# Substitutions in a minibinder against a bacterial PilZ domain-containing protein

The target was a PilZ domain-containing protein from bacteria.

Target sequence: MAETMDPHSIVVVSLHSPKERLWGELLDVSSAGVTLRGIDLGSFDHFVSEVLHPEGDRIGLPTLFFPMLRIERIALDEARGSVPSLAETFEKKVGRSLVDYLAQFA

Starting minibinder sequence: PLKGLTEDEREDVINEDIAPRLREFVAKLPKSLSPAERRERASDRAIELMKEYFGPDESDDDAIFAYEAKGLLLQVLN

Folding the sequences together gives this model.
Amino acid sequence: MAETMDPHSIVVVSLHSPKERLWGELLDVSSAGVTLRGIDLGSFDHFVSEVLHPEGDRIGLPTLFFPMLRIERIALDEARGSVPSLAETFEKKVGRSLVDYLAQFA
Amino acid sequence: PLKGLTEDEREDVINEDIAPRLREFVAKLPKSLSPAERRERASDRAIELMKEYFGPDESDDDAIFAYEAKGLLLQVLN
Repeated sequence: MAETMDPHSIVVVSLHSPKERLWGELLDVSSAGVTLRGIDLGSFDHFVSEVLHPEGDRIGLPTLFFPMLRIERIALDEARGSVPSLAETFEKKVGRSLVDYLAQFA
Repeated sequence: PLKGLTEDEREDVINEDIAPRLREFVAKLPKSLSPAERRERASDRAIELMKEYFGPDESDDDAIFAYEAKGLLLQVLN
């Protein structure tokens, strides 16, 4: 079994049929599919805003499962040059690491 | 600036128009630069080019923009 990513790595999951991009914490990868605590990539800024200015209960990231047939690729959420990772952006804006923030919902 | 593109259409613009211009920029960088400095110069230029094509209102904090910029850098700096 090839080792590609650690559990709880922050990733972007690219899906097809339909095409989607999800961002979040990778929980499991198996032959059946991928389990992700995540949201649509385009919803990241809204998620940060909700964490900073909650209008009610604090929100986490939903746990989602995608069948392997829908997976195009899983990419690590990492910085490239001066472009930060989204986890780094979350921590900078929120003041807590994403993983620590999400642990309160386990 | 190109507005209203789908993610697929943006990817095509990045691969067909932006990436070649970034590769040309990187090829002209001084050989004396450290790998870290090369990555920083390339990332700044990539951001500049993406704003040229998609509009100056694109933000470094925008998750889609950042994802696309990192993908562009990965293909050019490898």

All structures and binding outcomes described here were computed, not measured.

## Contacts along the binder's helices and loop

The first candidate, Lys70Gln in the binder's helix 3, was predicted to impair binding relative to the starting design, which served as the baseline. Lysine had formed a salt bridge with target Asp77, hydrogen-bonded to the backbone of Glu78 and Pro84, and rested against Arg80 and Val83. Glutamine kept the backbone bonds and packing and added hydrogen bonds to Arg80 and the Val83 backbone, while binder Tyr67 gained one to target Ser14. These neutral contacts apparently did not make up for the lost charge pair.

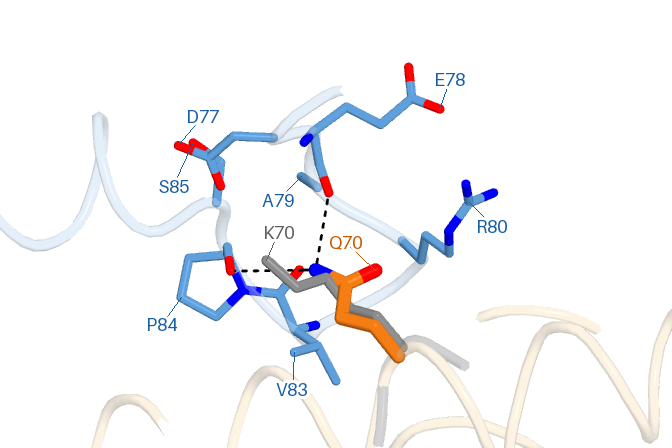
Lys70Gln near target Asp77, Glu78, Arg80, Val83 and Pro84, with the old side chain gray, the new one orange and target residues blue. In every panel, a dashed line is a polar contact in that particular model; the text follows the consensus of the predictions, so the two can differ.

Asp61Ser, in the binder loop before helix 3, sharply lowered predicted affinity. Aspartate had lain against target Lys93, and with serine the binder could not be placed reliably. A negative charge may matter beside that lysine, even without a salt bridge.

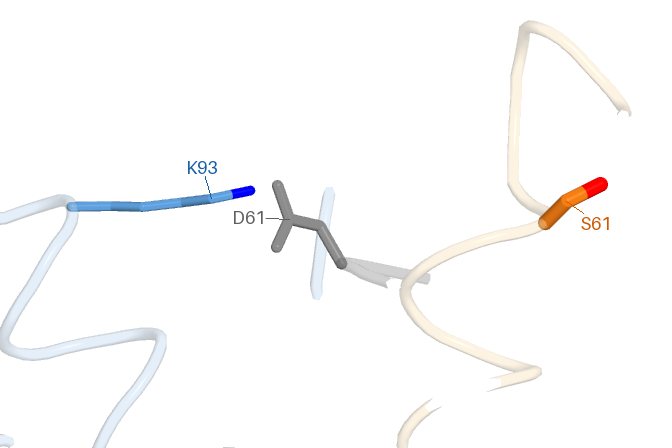
Asp61Ser laid onto the baseline pose, beside target Lys93.

Asp8Lys, in helix 1, was predicted to diminish binding greatly. Binder Asp8 had shared target Lys19 with binder Glu11 as a salt-bridge partner. The candidate gave no dependable complex, plausibly because reversing the charge turned attraction into repulsion.

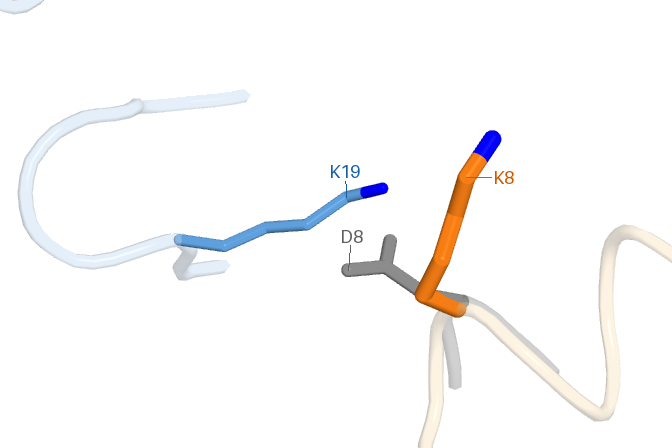
Asp8Lys superimposed on the baseline pose, with target Lys19.

With Tyr67Leu in helix 3, predicted affinity was much lower. Tyrosine had packed against target Val12, Arg21 and Leu41 and hydrogen-bonded to Arg21. Leucine is hydrophobic but lacks the ring's reach and the hydroxyl, which may explain why no convincing binding mode emerged.

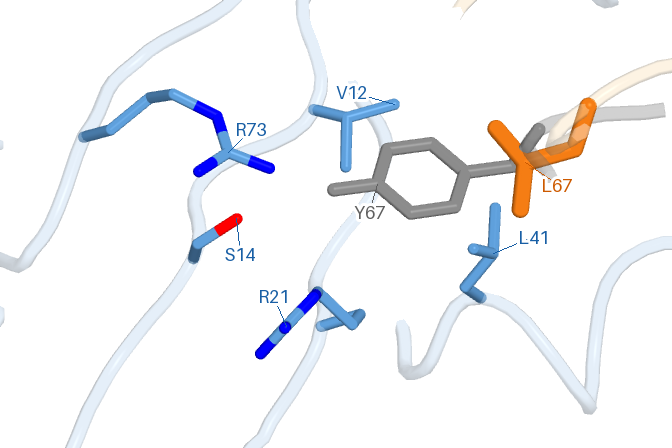
Tyr67Leu laid onto the baseline pose, among target Val12, Ser14, Arg21, Leu41 and Arg73.

Ile47Thr, in helix 2, was predicted to impair binding severely. Isoleucine had covered target Val83, a residue also contacted by binder Ala69 and Lys70. The candidate's placement was uncertain, suggesting that the smaller, more polar threonine could not sustain this hydrophobic cluster.

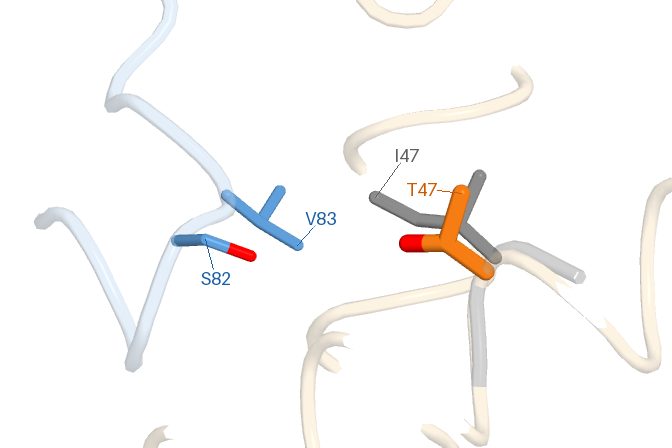
Ile47Thr beside target Ser82 and Val83.

## Around the target loop from Arg80 to Pro84

The pair Ser43Thr/Lys70Trp gave far lower predicted affinity. Binder Ser43 had fitted against target Gly81 and Ser82, hydrogen-bonding to the latter's backbone and side chain. Threonine adds a methyl group at that close approach, while tryptophan puts a bulky neutral ring where lysine had paired with target Asp77. No reliable complex was obtained, and either substitution could have been responsible.

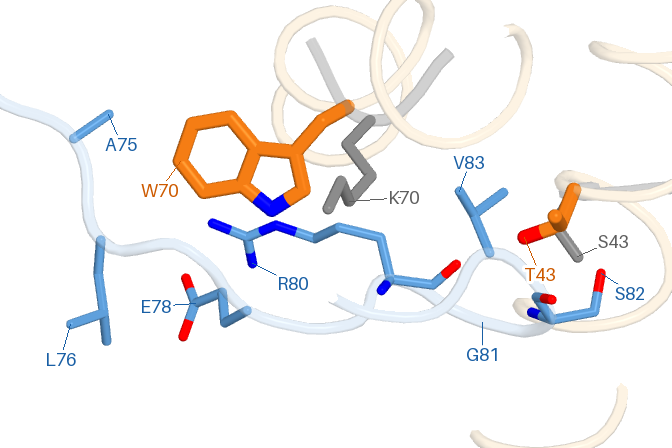
Ser43Thr/Lys70Trp overlaid on the baseline pose, near target Glu78, Arg80, Gly81, Ser82 and Val83.

Leu74Ser, in helix 3, was predicted to diminish binding strongly. Leucine had only grazed target Arg80, so its contacts did not explain why the candidate lacked a well-defined binding mode. It may have supported the binder's own fold.

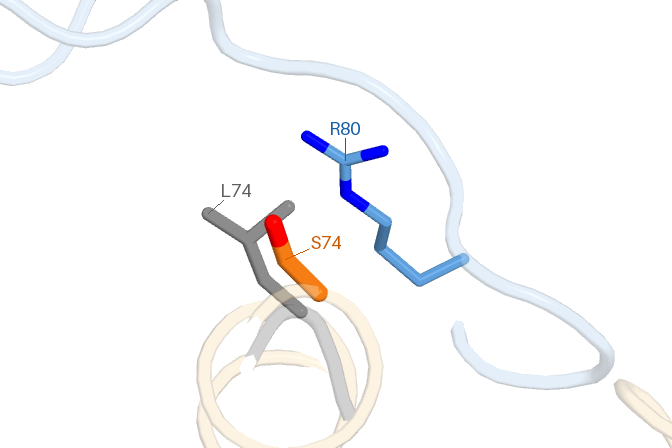
Leu74Ser laid onto the baseline pose, with target Arg80.

Arg39Glu, in helix 2, was predicted to boost binding greatly. Arginine had made only marginal contact with target Gly81. Glutamate settled against Arg80 and Gly81 and formed a salt bridge with Arg80, while binder Ile47 extended its packing to target Ser82. Replacing a positive charge near a target arginine with a complementary one probably accounted for the gain. This candidate became the baseline.

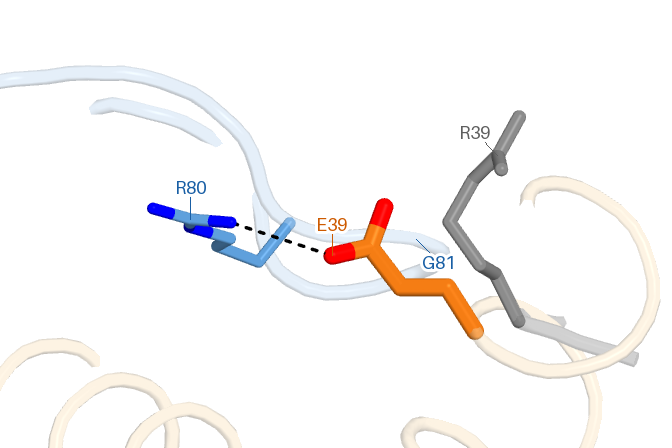
Arg39Glu beside target Arg80 and Gly81.

## The surfaces at target Arg21 and Ser82

Predicted affinity fell steeply with Glu7Ala/Ile47Trp. Alanine removed the helix 1 carboxylate that had paired with target Arg21, and tryptophan put a much larger group where isoleucine had fitted against target Ser82 and Val83. The binder no longer had a clear position on the target. Lost attraction and crowding were both plausible causes, but could not be separated.

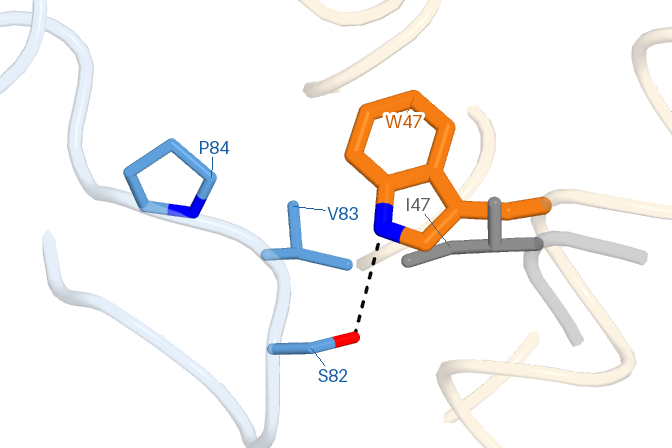
Ile47Trp with target Ser82, Val83 and Pro84.

Glu7Tyr/Asp44Glu was predicted to improve binding, and both substitutions were carried forward. Binder Tyr7 lay against target Arg21 in place of the salt bridge, while binder Glu44 merely brushed target Ser82, to which aspartate had hydrogen-bonded. An aromatic ring can sit favorably against arginine, but with polar contacts lost at both positions, the interface did not clearly explain the gain or show which substitution supplied it.

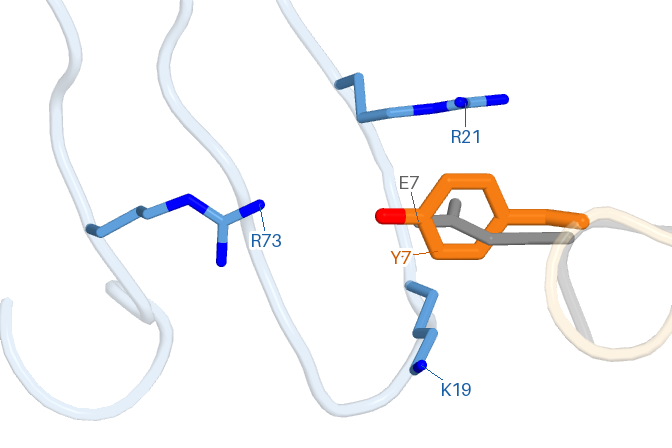
Glu7Tyr near target Lys19, Arg21 and Arg73.

Glu68Arg, in helix 3, was predicted to impair binding heavily. Glutamate had made no persistent contact with the target, and the candidate yielded no trustworthy complex, so direct contacts offered no explanation. One possibility was that added positive charge was unfavorable near target Arg21.

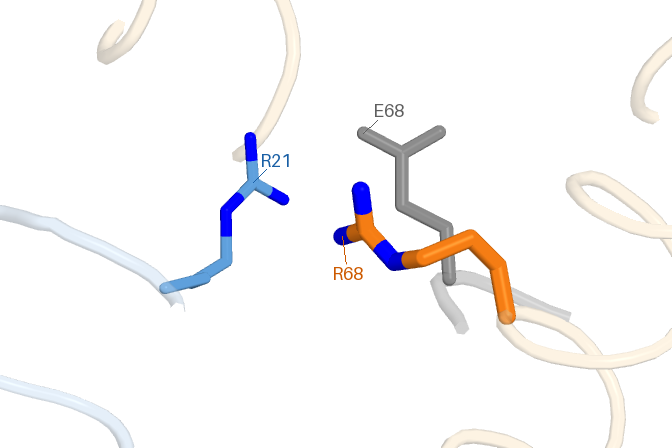
Glu68Arg superimposed on the baseline pose, with target Arg21.

## Around target Pro84, Leu86 and Phe44

For Asp60Phe/Lys70Met, predicted affinity was much lower. In the binder loop, phenylalanine reached target Val83 as well as Pro84, which aspartate had already touched. Methionine, however, kept only glancing contacts, losing lysine's salt bridge to target Asp77 and its backbone hydrogen bonds. Binder Ala63 also lost contact with target Leu86. New interactions elsewhere, including a salt bridge from binder Glu11 to target Arg21, did not compensate. The result for Lys70Gln made the loss of lysine a likely contributor, though Phe60 could not be cleared.

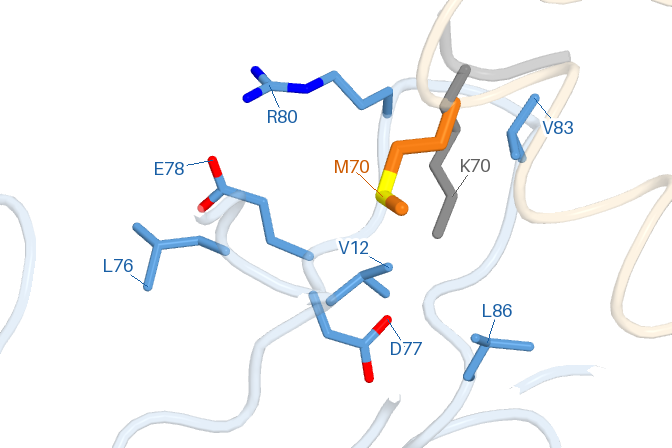
Lys70Met among target Val12, Leu76, Asp77, Glu78, Arg80 and Val83.

Asp60Ala raised predicted affinity and entered the baseline. Where aspartate had pressed against target Pro84, alanine lightly touched Ser82, Val83, Pro84 and Thr89. Neighboring binder Asp61 gained a salt bridge with target Lys92, while binder Tyr67 lost a hydrogen bond to target Arg73. Removing a carboxylate from a largely nonpolar spot may have lowered the cost of shedding water and let the loop settle differently.

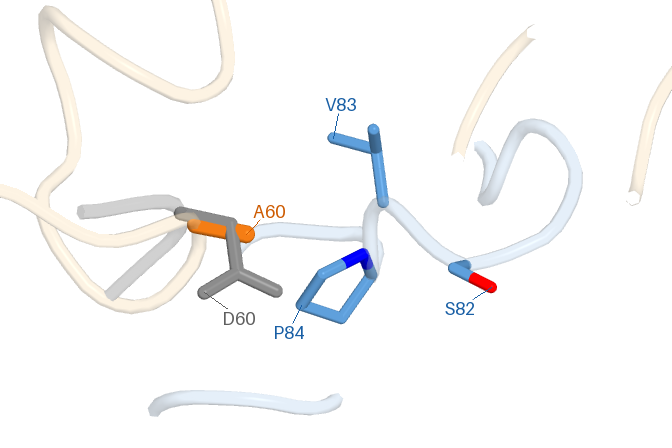
Ala60 replacing Asp60 beside target Ser82, Val83 and Pro84.

Ala63Glu, at the start of helix 3, was predicted to diminish binding sharply. Alanine had sat on the hydrophobic patch of target Leu41, Phe44 and Leu86. Glutamate kept those contacts and added Gly42, but brought its charge close to target Asp45. Although binder Asp62 was no longer near Asp45 and binder Tyr67 regained its bond to target Arg73, an acid on a nonpolar patch beside another acid was probably too costly.

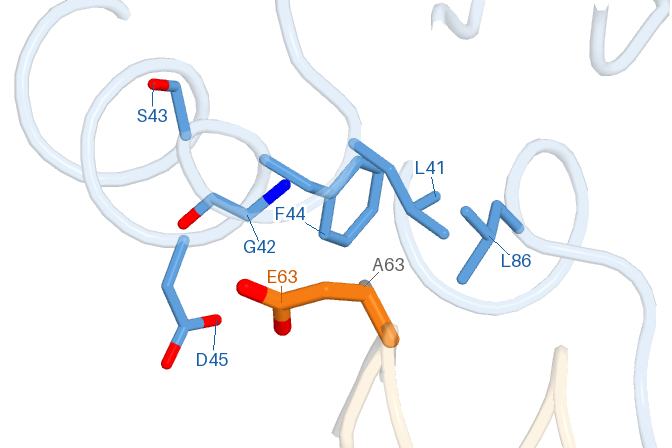
Ala63Glu against target Leu41, Gly42, Phe44, Asp45 and Leu86.

With Tyr7Glu/Ala63Pro, predicted affinity was higher, and this candidate became the baseline. Binder Tyr7 had by then only skimmed target Arg21 and Gly42, and the return to glutamate restored the Arg21 salt bridge. Proline kept alanine's contacts with target Leu41, Phe44 and Leu86. Binder Glu40 also came to rest on target Gly81, and binder Tyr67 hydrogen-bonded to target Arg73. Proline is nonpolar and often suits the first turn of a helix, so either substitution, or both, may have helped.

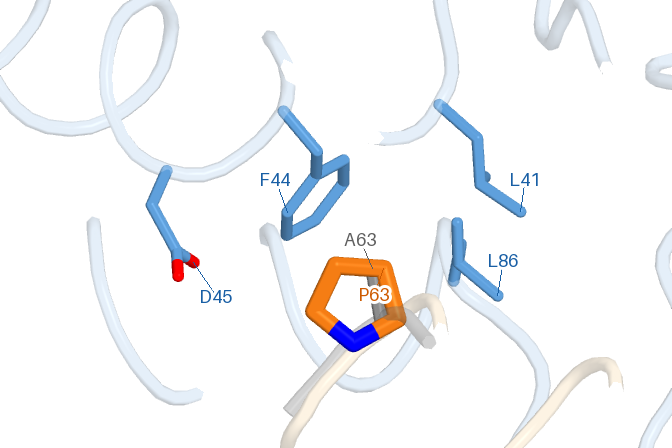
Ala63Pro with target Leu41, Phe44, Asp45 and Leu86.

Glu44Lys/Ala60Val left predicted affinity about the same, and the baseline was retained. At binder position 44, lysine made the same faint contact with target Ser82 as glutamate. Valine sat more fully on target Val83 and Pro84 than alanine had, and binder Glu40 gained a hydrogen bond to the Ser82 backbone. Either both substitutions were tolerated or their effects cancelled.

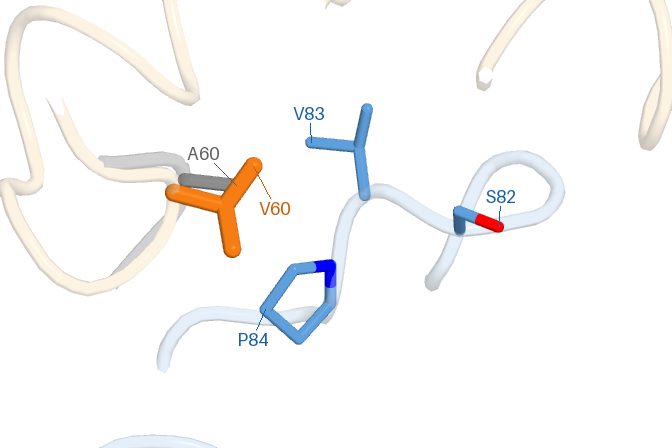
Ala60Val near target Ser82, Val83 and Pro84.

## Target Lys19 and the Arg80 loop

Asp8Gln/Ala66Ile was predicted to impair binding. Glutamine gave up the salt bridge to target Lys19 and found no lasting partner. In helix 3, isoleucine packed against target Pro84 and Leu86, whereas alanine had scarcely reached Val83 and Pro84. However, binder Pro63 lost its packing with target Leu86, as did binder Lys70 with target Arg80. The missing charge pair was consistent with the Asp8Lys result, but the larger residue at 66 may also have displaced its neighbors.

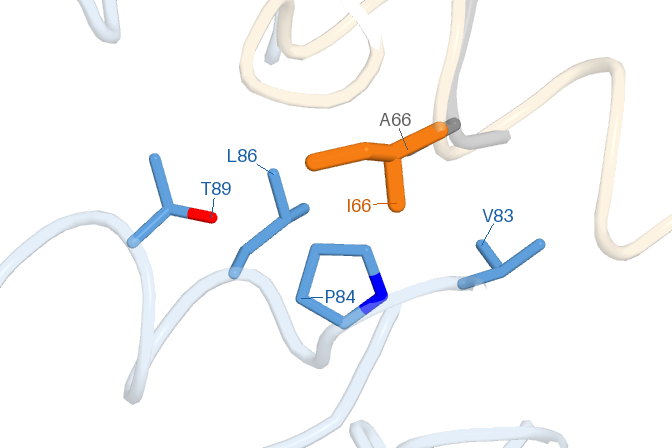
Ala66Ile among target Val83, Pro84, Leu86 and Thr89.

Glu39Tyr/Ser43Glu produced a large drop in predicted affinity. Binder Glu39 had paired with target Arg80 and hydrogen-bonded to the Gly81 backbone, while binder Ser43 had nestled against Gly81 and Ser82 and bonded to the Ser82 backbone. The candidate could not be positioned with any certainty. Tyrosine removed the charge at 39, and glutamate may have been too long for the close fit at 43, but neither was tested alone.

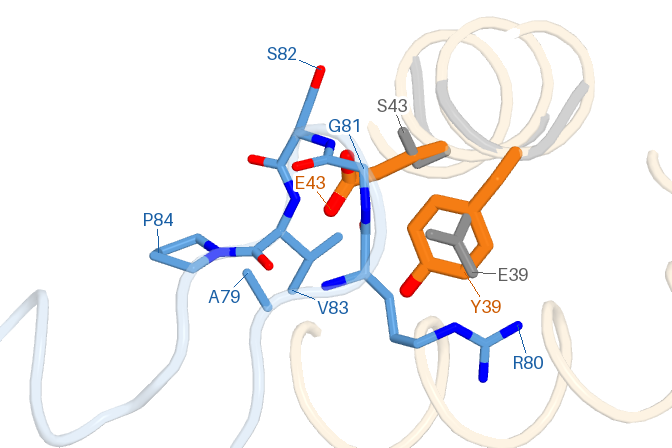
Glu39Tyr/Ser43Glu laid onto the baseline pose, along target Ala79 to Pro84.

## The interface as a whole

The best design overall was the baseline established by Tyr7Glu/Ala63Pro. With position 7 back at glutamate, it differed from the start by Arg39Glu/Asp44Glu/Asp60Ala/Ala63Pro. Its predicted affinity was far higher than that of the start, and its interface was modelled with confidence.

Final sequence: PLKGLTEDEREDVINEDIAPRLREFVAKLPKSLSPAEREERASERAIELMKEYFGPDESADDPIFAYEAKGLLLQVLN

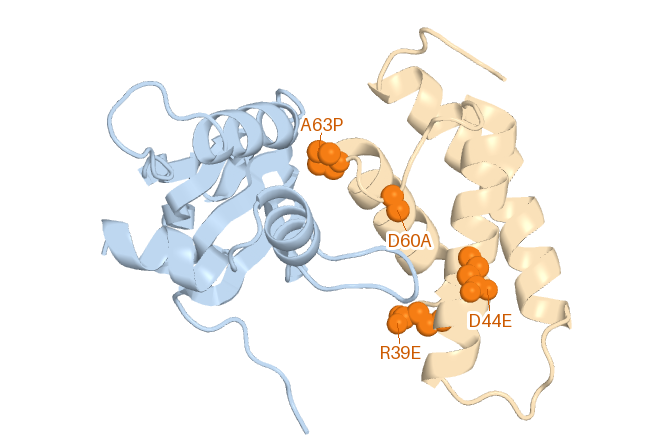
The whole final complex, with the target pale blue, the binder pale orange and the side chains that differ from the start as orange spheres.

The predictions favored acidic binder residues opposite the target's basic ones: Glu39 at Arg80, Asp8 and Glu11 at Lys19, and Asp61 near Lys92 and Lys93. Single substitutions supported this at positions 8, 39 and 61. Binder Glu7 paired with target Arg21, though its contribution was never isolated. At binder position 70, lysine fared best, hydrogen-bonding to the target backbone at Glu78 and Pro84, although its earlier salt bridge to Asp77 was not seen in the final complex.

Elsewhere, the predictions favored closely fitted side chains. These were binder Ile47 on target Val83, a small hydrogen-bonding Ser43 against target Gly81 and Ser82, and an aromatic Tyr67 across target Val12, Arg21 and Leu41, with hydrogen bonds to Ser14 and Arg73. Compact nonpolar residues suited binder position 60 (alanine or valine) and position 63 (proline or alanine), the latter over target Leu41, Phe44 and Leu86. Binder position 44 appeared permissive.

In the binder, the predictions argued against positive charge at 8, 39 or 68, an acid at 60 or 63, and smaller replacements for Ile47 or Tyr67. Tryptophan at 47 or 70 was also suspect, though tested only in pairs. They also favored keeping Glu68 and Leu74, which mattered despite making little contact with the target.